Scientist: The target is Enhancer of rudimentary homolog from Spirotrichea, possibly a single domain: MSATASTHTVVLLQFTEDENSRTYLDFDSINDALDGICQIYEQKLKVVNQDAQAITYDLCDLINYLDSIRDLSCLTYNDIQKTYIPHGRDWVKSKIYMSLKKQAK

The starting nanobody, numbered sequentially along its chain, is: QVQLVESGGGLAKPGGSLRLSCVATGTGSIILGMGWYRQAPGKDRELVAEIGKYGGKNYADSVKGRFTISRDDAKNAVYLQMSDLKSEDTAVYYCNIKLLSVEGPSLKFTFYWGQGTRVTVSS

Backbone model:
């Protein structure tokens, strides 16, 4: 077992009831996936506010956005079992919260 | 109060190099991340590179192996070394920082953009 091994992580999304809104993203690690999920919301804010010098949101805004997505889940690769482990929206929200709290110190 | 001062843009030939710099002042908060985005005419702003508080780096696929991001926390500065430039790299490049503040029980996140520095790659 390597302590430095990446955990390939796939994020599965359906933004609305429309099946054409389905997509996926993949990342080299769980942390990159969590950052990518936050970036989905942040990119929407940046597009809407392209002329603004500053854009502010709080954690509640992010969580509400994630709750508004029709389907949100992750698959994390387990190298020992050679399979992907599924995680739901609540797991994603919890991981994001813990990561951000750690960075806040 | 927060100011981002970008420099290093300009005209380059294909295969050339440029180094972008951005210095942040007046932040007063924890800088979680620093990075560079770019926007070509008629397109949305896209991530080029970002670097986290602990030095973790992330690059767009289109620039991997050609661009290198770094930060100098003593100067609150972020740099983008661009090598092997291509015409597709022509865009306005924007410095971006992500600040974290704690307001009571709440975590608040603020992005600040620079004014942009133009990079043109042409023969």
């Amino acid at each position: 077992m390597s302590a430095t091994a990446s955990t390939h992580t796939v994020v599965l999304l359906q933004f609305t009831e429309d099946e054409n809104s389905r997509t996926y993203l993949d990342f080299d690690s769980i942390n990159d996936a969590l950052d990518g999920i936050c970036q989905i919301y942040e990119q929407k804010l940046k597009v809407v506010n392209q002329d603004a010098q500053a854009i502010t949101y709080d954690l509640c805004d992010l969580i509400n956005y994630l709750d508004s997505i029709r389907d949100l889940s992750c698959l994390t690769y387990n190298d020992i079992q050679k399979t992907y482990i599924p995680h739901g929206r609540d797991w994603v929200k919890s991981k994001i919260y813990m990561s951000l709290k750690k960075q806040a110190k | 109060q927060v100011q981002l001062v970008e420099s290093g843009g300009g005209l380059a030939k294909p295969g050339g190099s440029l180094r972008l710099s951005c210095v942040a002042t007046g932040t007063g908060s924890i800088i979680l991340g620093m990075g560079w985005y770019r926007q070509a005419p008629g397109k949305d702003r896209e991530l080029v590179a970002e670097i986290g508080k602990y030095g973790g780096k992330n690059y767009a696929d289109s620039v991997k192996g050609r661009f290198t991001i770094s930060r100098d926390d003593a100067k609150n500065a972020v740099y983008l070394q661009m090598s092997d430039l291509k015409s597709e790299d022509t865009a306005v490049y924007y410095c971006n920082i992500k600040l974290l503040s704690v307001e009571g029980p709440s975590l608040k996140f603020t992005f600040y953009w620079g004014q942009g520095t133009r990079v043109t790659v042409s023969s």

How does it sit?

Colleague: All structures and binding effects here are inferred by computation, not observed. CDR3 runs alongside the target's strand from Ala54 to Asp58, pairing backbone to backbone. CDR2 and the framework meet the target helix bearing Gln39 and Lys46, while CDR1 rests against its Gln103. Each variant is compared with the parent sequence, the best design so far.

Scientist: Does the G52R variant outperform the parent sequence?

Colleague: Yes, it is predicted to. In CDR2, glycine makes no lasting contact, whereas arginine lies against the target's helical Asp35 and forms a salt bridge. Reaching this acidic surface probably helps. G52R is carried forward.

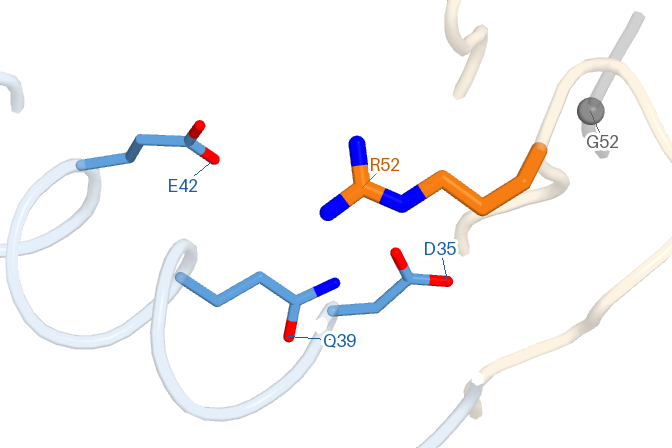
G52R near target Asp35, Gln39 and Glu42, with the old side chain gray, the new orange and target residues blue. Throughout, dashed lines are the polar contacts of just the one model drawn; the description keeps to bonds found in a majority of the models.

Scientist: Is binding diminished with E50A and T110V?

Colleague: Yes, in the prediction. CDR2's Glu50 hydrogen-bonds to target Gln39, and CDR3's Thr110 to target Thr56. The nonpolar replacements supply neither bond, and either loss could matter.

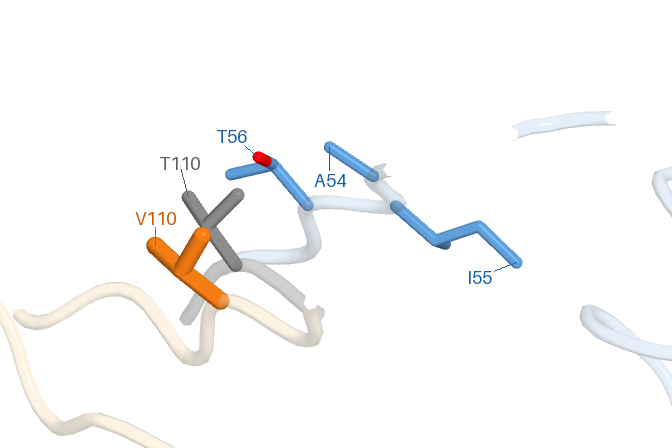
T110V beside target Ala54, Ile55 and Thr56.

Scientist: Does K98Y tend to improve or spoil binding?

Colleague: Neither, by computation, so the parent sequence stays. This CDR3 lysine forms a salt bridge with target Glu42. Tyrosine instead packs against and hydrogen-bonds to target Glu42 and Tyr57, apparently an even trade.

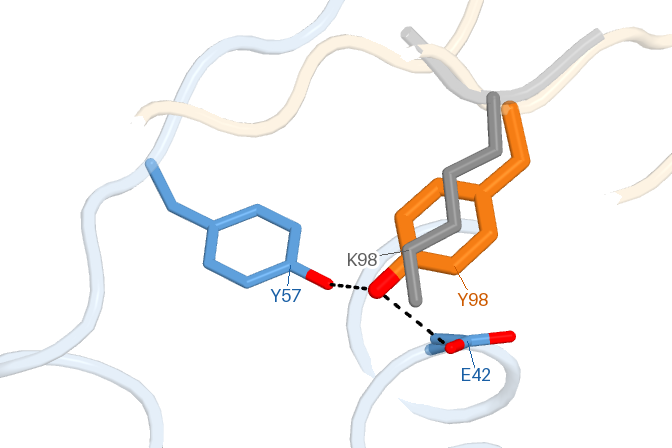
K98Y beside target Glu42 and Tyr57.

Scientist: Is it correct that F109Y with T110I outperforms the parent sequence?

Colleague: Incorrect; it is predicted to underperform. In CDR3, Tyr109 keeps phenylalanine's backbone pairing but loses contact with target Asp58 and Leu59, while Ile110 gives up the hydrogen bond to target Thr56. Their effects cannot be separated.

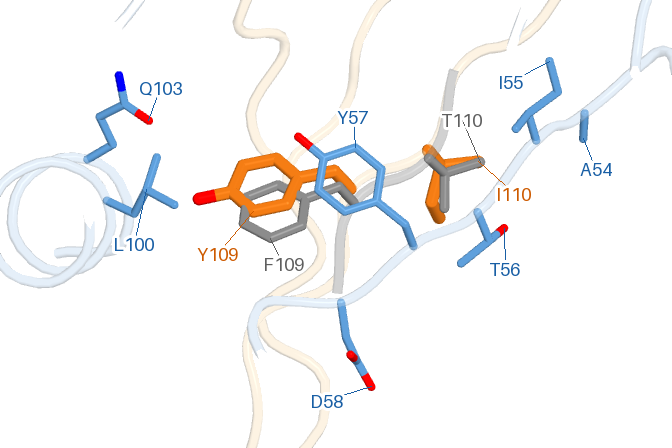
F109Y and T110I near target Thr56, Tyr57, Asp58 and Leu100.

Scientist: Is F111T tolerated without loss of affinity?

Colleague: No, predicted affinity falls sharply. CDR3's Phe111 lies against target Glu42, Lys46 and Tyr57, but with threonine no reliable bound arrangement emerges. A short, polar side chain probably cannot fill that space.

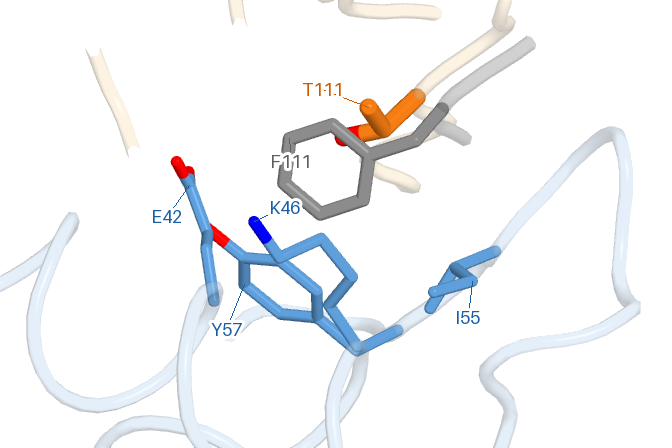
F111T with target Glu42, Lys46, Ile55 and Tyr57.

Scientist: Does the F111Y variant outperform the parent sequence?

Colleague: No, it is modelled to bind far worse. Tyrosine gains a hydrogen bond to target Glu42 but loses phenylalanine's packing against target Lys46 and Tyr57. The site seems to need nonpolar bulk, with little room for a hydroxyl.

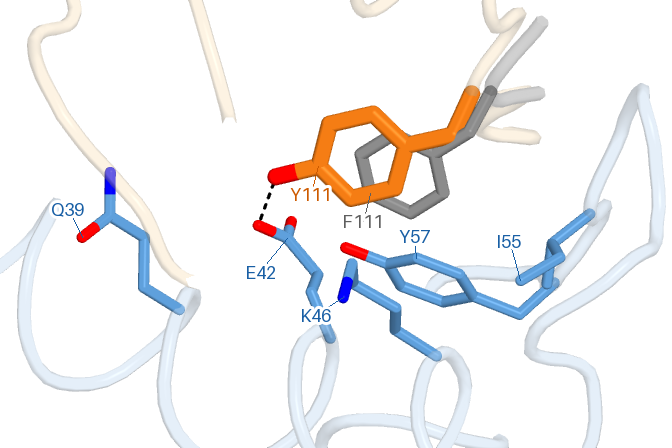
F111Y with target Glu42, Lys46 and Tyr57.

Scientist: Is binding diminished with I30Y and L32F?

Colleague: Yes, greatly, in the prediction. In CDR1, Tyr30 loses isoleucine's contact with target Ala104, while Phe32 meets target Gln103 as leucine does. Either ring may be awkward at this helix end.

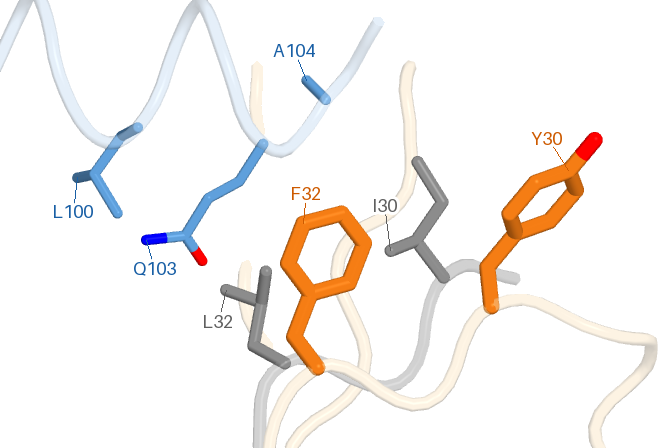
I30Y and L32F near target Leu100, Gln103 and Ala104.

Scientist: Does I30F alone improve or spoil binding?

Colleague: It is expected to spoil it badly. Phenylalanine still touches target Ala104, but CDR2's Lys53 and Tyr54 lose hold of target Gln103. A ring here may disturb the neighbouring loop.

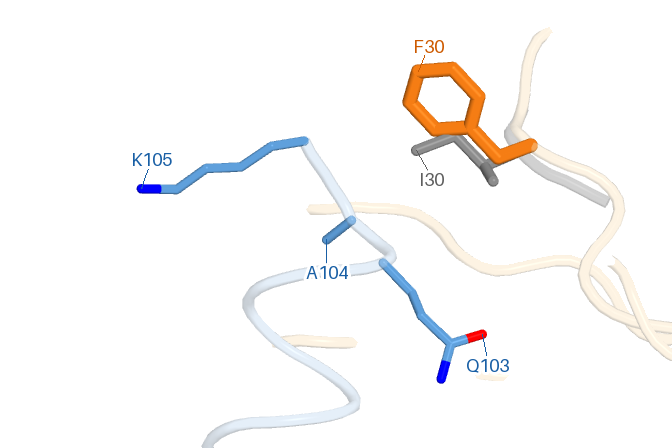
I30F beside target Gln103, Ala104 and Lys105.

Scientist: Would I be right that R52G with F111L outperforms the parent sequence?

Colleague: No; predicted performance is on par, so neither is kept. Glycine surrenders the salt bridge to target Asp35. Leucine preserves phenylalanine's contacts and adds packing against target Ile55. Since arginine beats glycine on its own, leucine may be compensating.

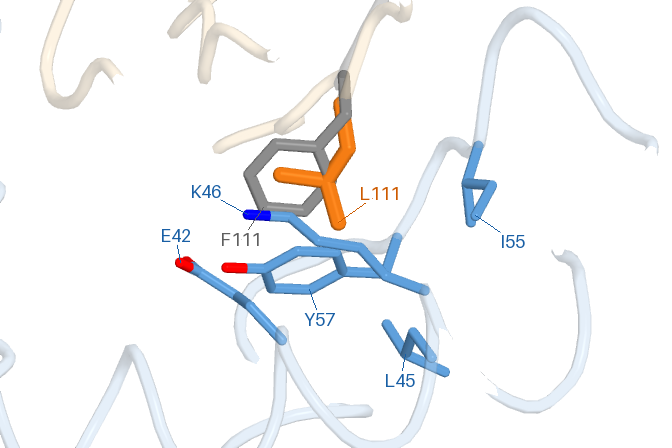
F111L with target Glu42, Lys46, Ile55 and Tyr57.

Scientist: Is Y112D tolerated without loss of affinity?

Colleague: No, computed affinity drops. This CDR3 tyrosine covers target Ala54. Aspartate hydrogen-bonds to target Gln53 instead, and the binder's Trp113 loses its backbone pairing there. The new bond seems a poor substitute.

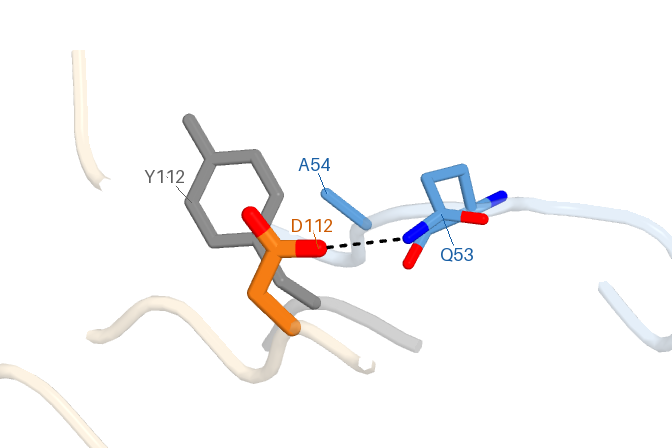
Y112D beside target Gln53 and Ala54.

Scientist: Does the R52Y variant outperform the parent sequence?

Colleague: No, they are predicted to perform alike, and arginine stays. Tyrosine lacks the salt bridge but still lies against target Asp35 and hydrogen-bonds to target Gln39. Reach and polar contact may matter more than charge.

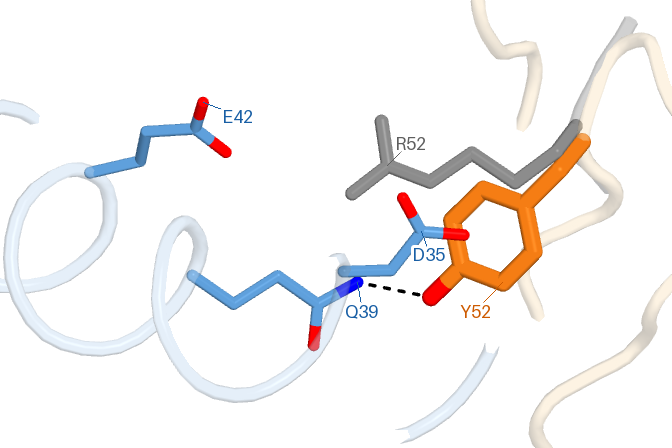
R52Y near target Asp35, Gln39 and Glu42.

Scientist: Is binding diminished in the F109L variant?

Colleague: No; predicted binding is greatly enhanced. Leucine keeps the backbone pairing and the packing against target Tyr57 and Leu100, while releasing target Asp58 and Leu59. The binder's Leu100, Leu107 and Trp113 gain contacts with target Leu100, Tyr97 and Ile55, respectively. A smaller hydrophobe may let its neighbours settle closer. F109L joins the parent sequence.

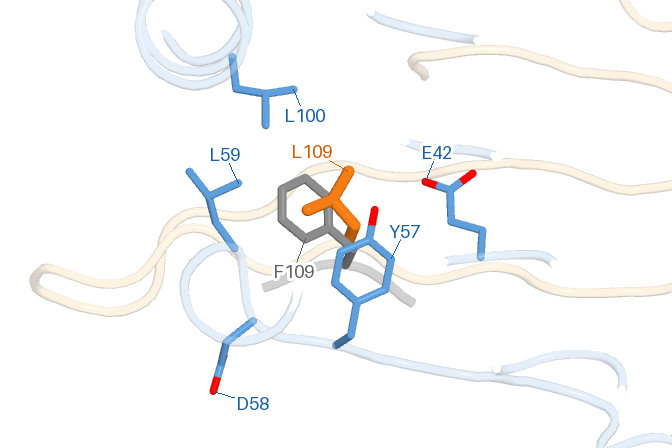
F109L with target Tyr57, Asp58, Leu59 and Leu100.

Scientist: Do I30T and K108R together improve or spoil binding?

Colleague: They are predicted to improve it, and both are carried forward. Thr30 trades isoleucine's packing on target Ala104 for a hydrogen bond to the target's Gln103 backbone. In CDR3, Arg108 retains lysine's salt bridge with target Asp58 and also lies against target Thr56. Either could account for the gain.

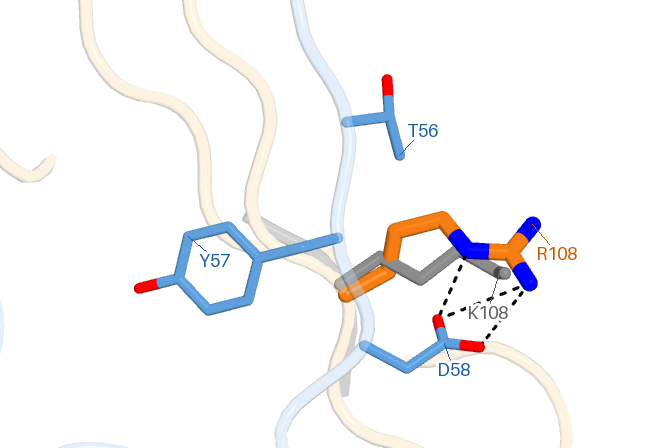
K108R beside target Thr56, Tyr57 and Asp58.

Scientist: Is it correct that F111G with Y112K outperforms the parent sequence?

Colleague: Incorrect; it is modelled to be far weaker. Glycine keeps the backbone bond to target Ile55 but has no side chain to cover target Glu42 and Lys46. Lysine only grazes target Ala54, where tyrosine packs. Both losses may contribute.

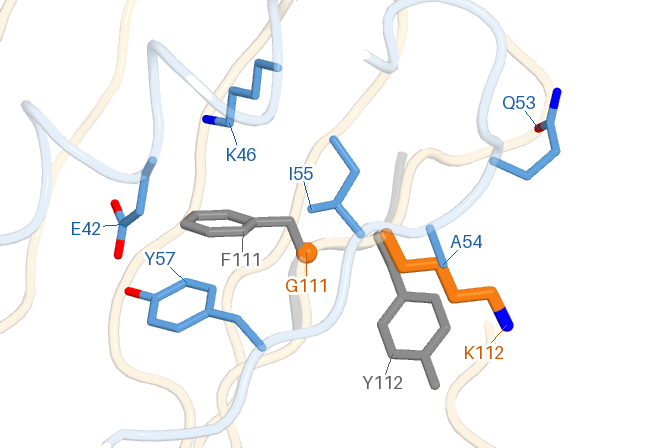
F111G and Y112K near target Glu42, Lys46, Ala54 and Ile55.

Scientist: Are L32G and Y54F tolerated without loss of affinity?

Colleague: No, the predicted loss is large. Gly32 gives up nearly all of leucine's contact with target Gln103. CDR2's Phe54 retains tyrosine's contact there and adds target Lys102. Framework Arg45 also loses its bonds to the target's Gln50 and Ala52 backbone. The missing leucine is a plausible but unproven cause.

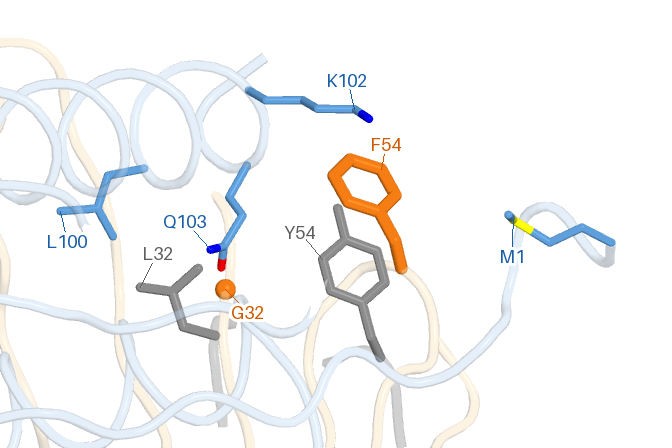
L32G and Y54F near target Leu100, Lys102 and Gln103.

Scientist: Does the L109F variant outperform the parent sequence?

Colleague: No, its predicted binding is far worse. Phenylalanine regains target Asp58 and Leu59, yet framework Asp44 and Arg45 lose target Gln50. The ring may shift how the binder sits, so touching more residues locally need not help.

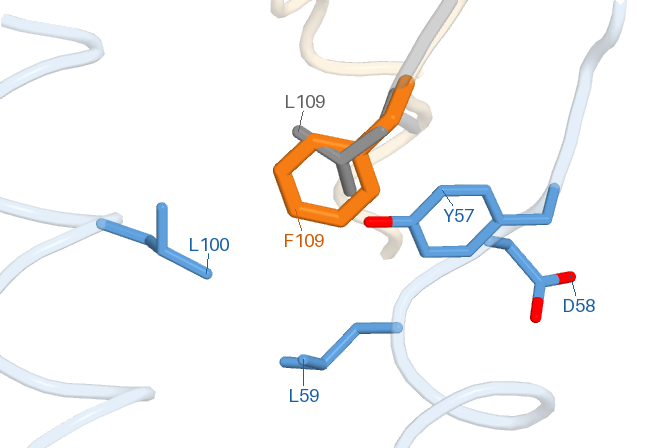
L109F with target Tyr57, Asp58, Leu59 and Leu100.

Scientist: Is binding diminished with L32G and L100F?

Colleague: Yes, severely, by computation. Gly32 loses target Gln103, while CDR3's Phe100 touches target Leu100, Gln103 and Ala104 just as leucine does. Framework Tyr37 loses its hydrogen bond to target Lys46, and the binder's Arg45 approaches that like charge. Suspicion again falls on L32G, though it never appears alone.

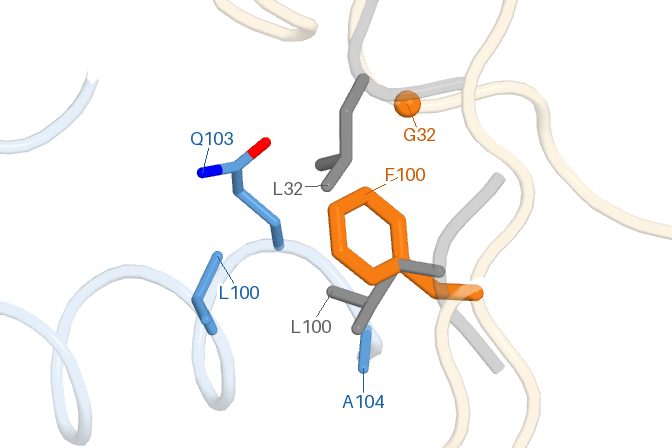
L32G and L100F near target Leu100, Gln103 and Ala104.

Scientist: Do R52K and K53S improve or spoil binding?

Colleague: Neither, in the prediction, so they are not kept. Lys52 preserves the salt bridges arginine makes in this parent sequence, to target Asp32 and Asp35. Ser53 hydrogen-bonds to target Gln103, whose backbone the original lysine engages. Similar chemistry probably explains the tie.

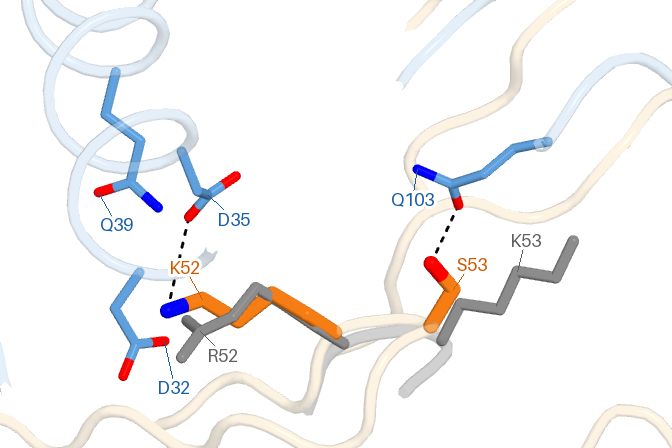
R52K and K53S near target Asp32, Asp35 and Gln103.

Scientist: Which design is best overall?

Colleague: The one carrying I30T, G52R, K108R and F109L. Its modelled interface is confident, and it is predicted to bind far better than the starting design: QVQLVESGGGLAKPGGSLRLSCVATGTGSTILGMGWYRQAPGKDRELVAEIRKYGGKNYADSVKGRFTISRDDAKNAVYLQMSDLKSEDTAVYYCNIKLLSVEGPSLRLTFYWGQGTRVTVSS

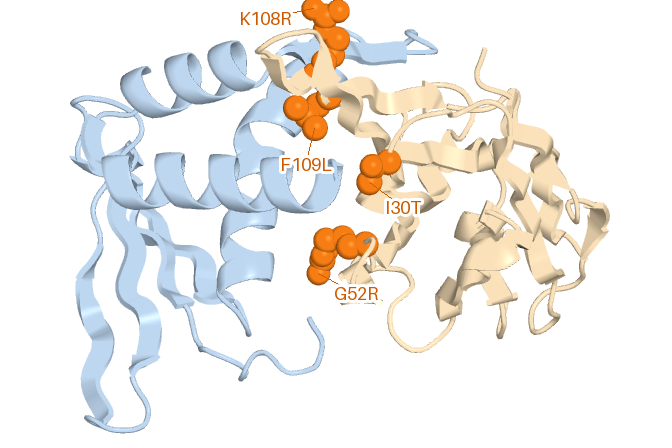
The final complex, target pale blue and binder pale orange, with side chains that differ from the start as orange spheres.

Scientist: What does this target want from a binder?

Colleague: The predictions favor a CDR3 paired along the target's strand and anchored by well-fitting hydrophobes. Binder position 109 prefers leucine to phenylalanine against target Tyr57 and Leu100. Position 111 needs nonpolar bulk, phenylalanine or probably leucine, over target Glu42 and Lys46. The binder's Tyr112 is worth keeping over target Ala54.

Around that core, they favor a long side chain with a polar tip at binder position 52, reaching target Asp35, and either lysine or tyrosine at 98, facing target Glu42. The binder's Thr30 and Arg108 are supported as a pair. Keeping its Leu32, Glu50 and Thr110 looks prudent, though that evidence comes from combined substitutions. They disfavor aromatic rings at binder position 30, small or hydroxyl-bearing residues at 111, and aspartate at 112.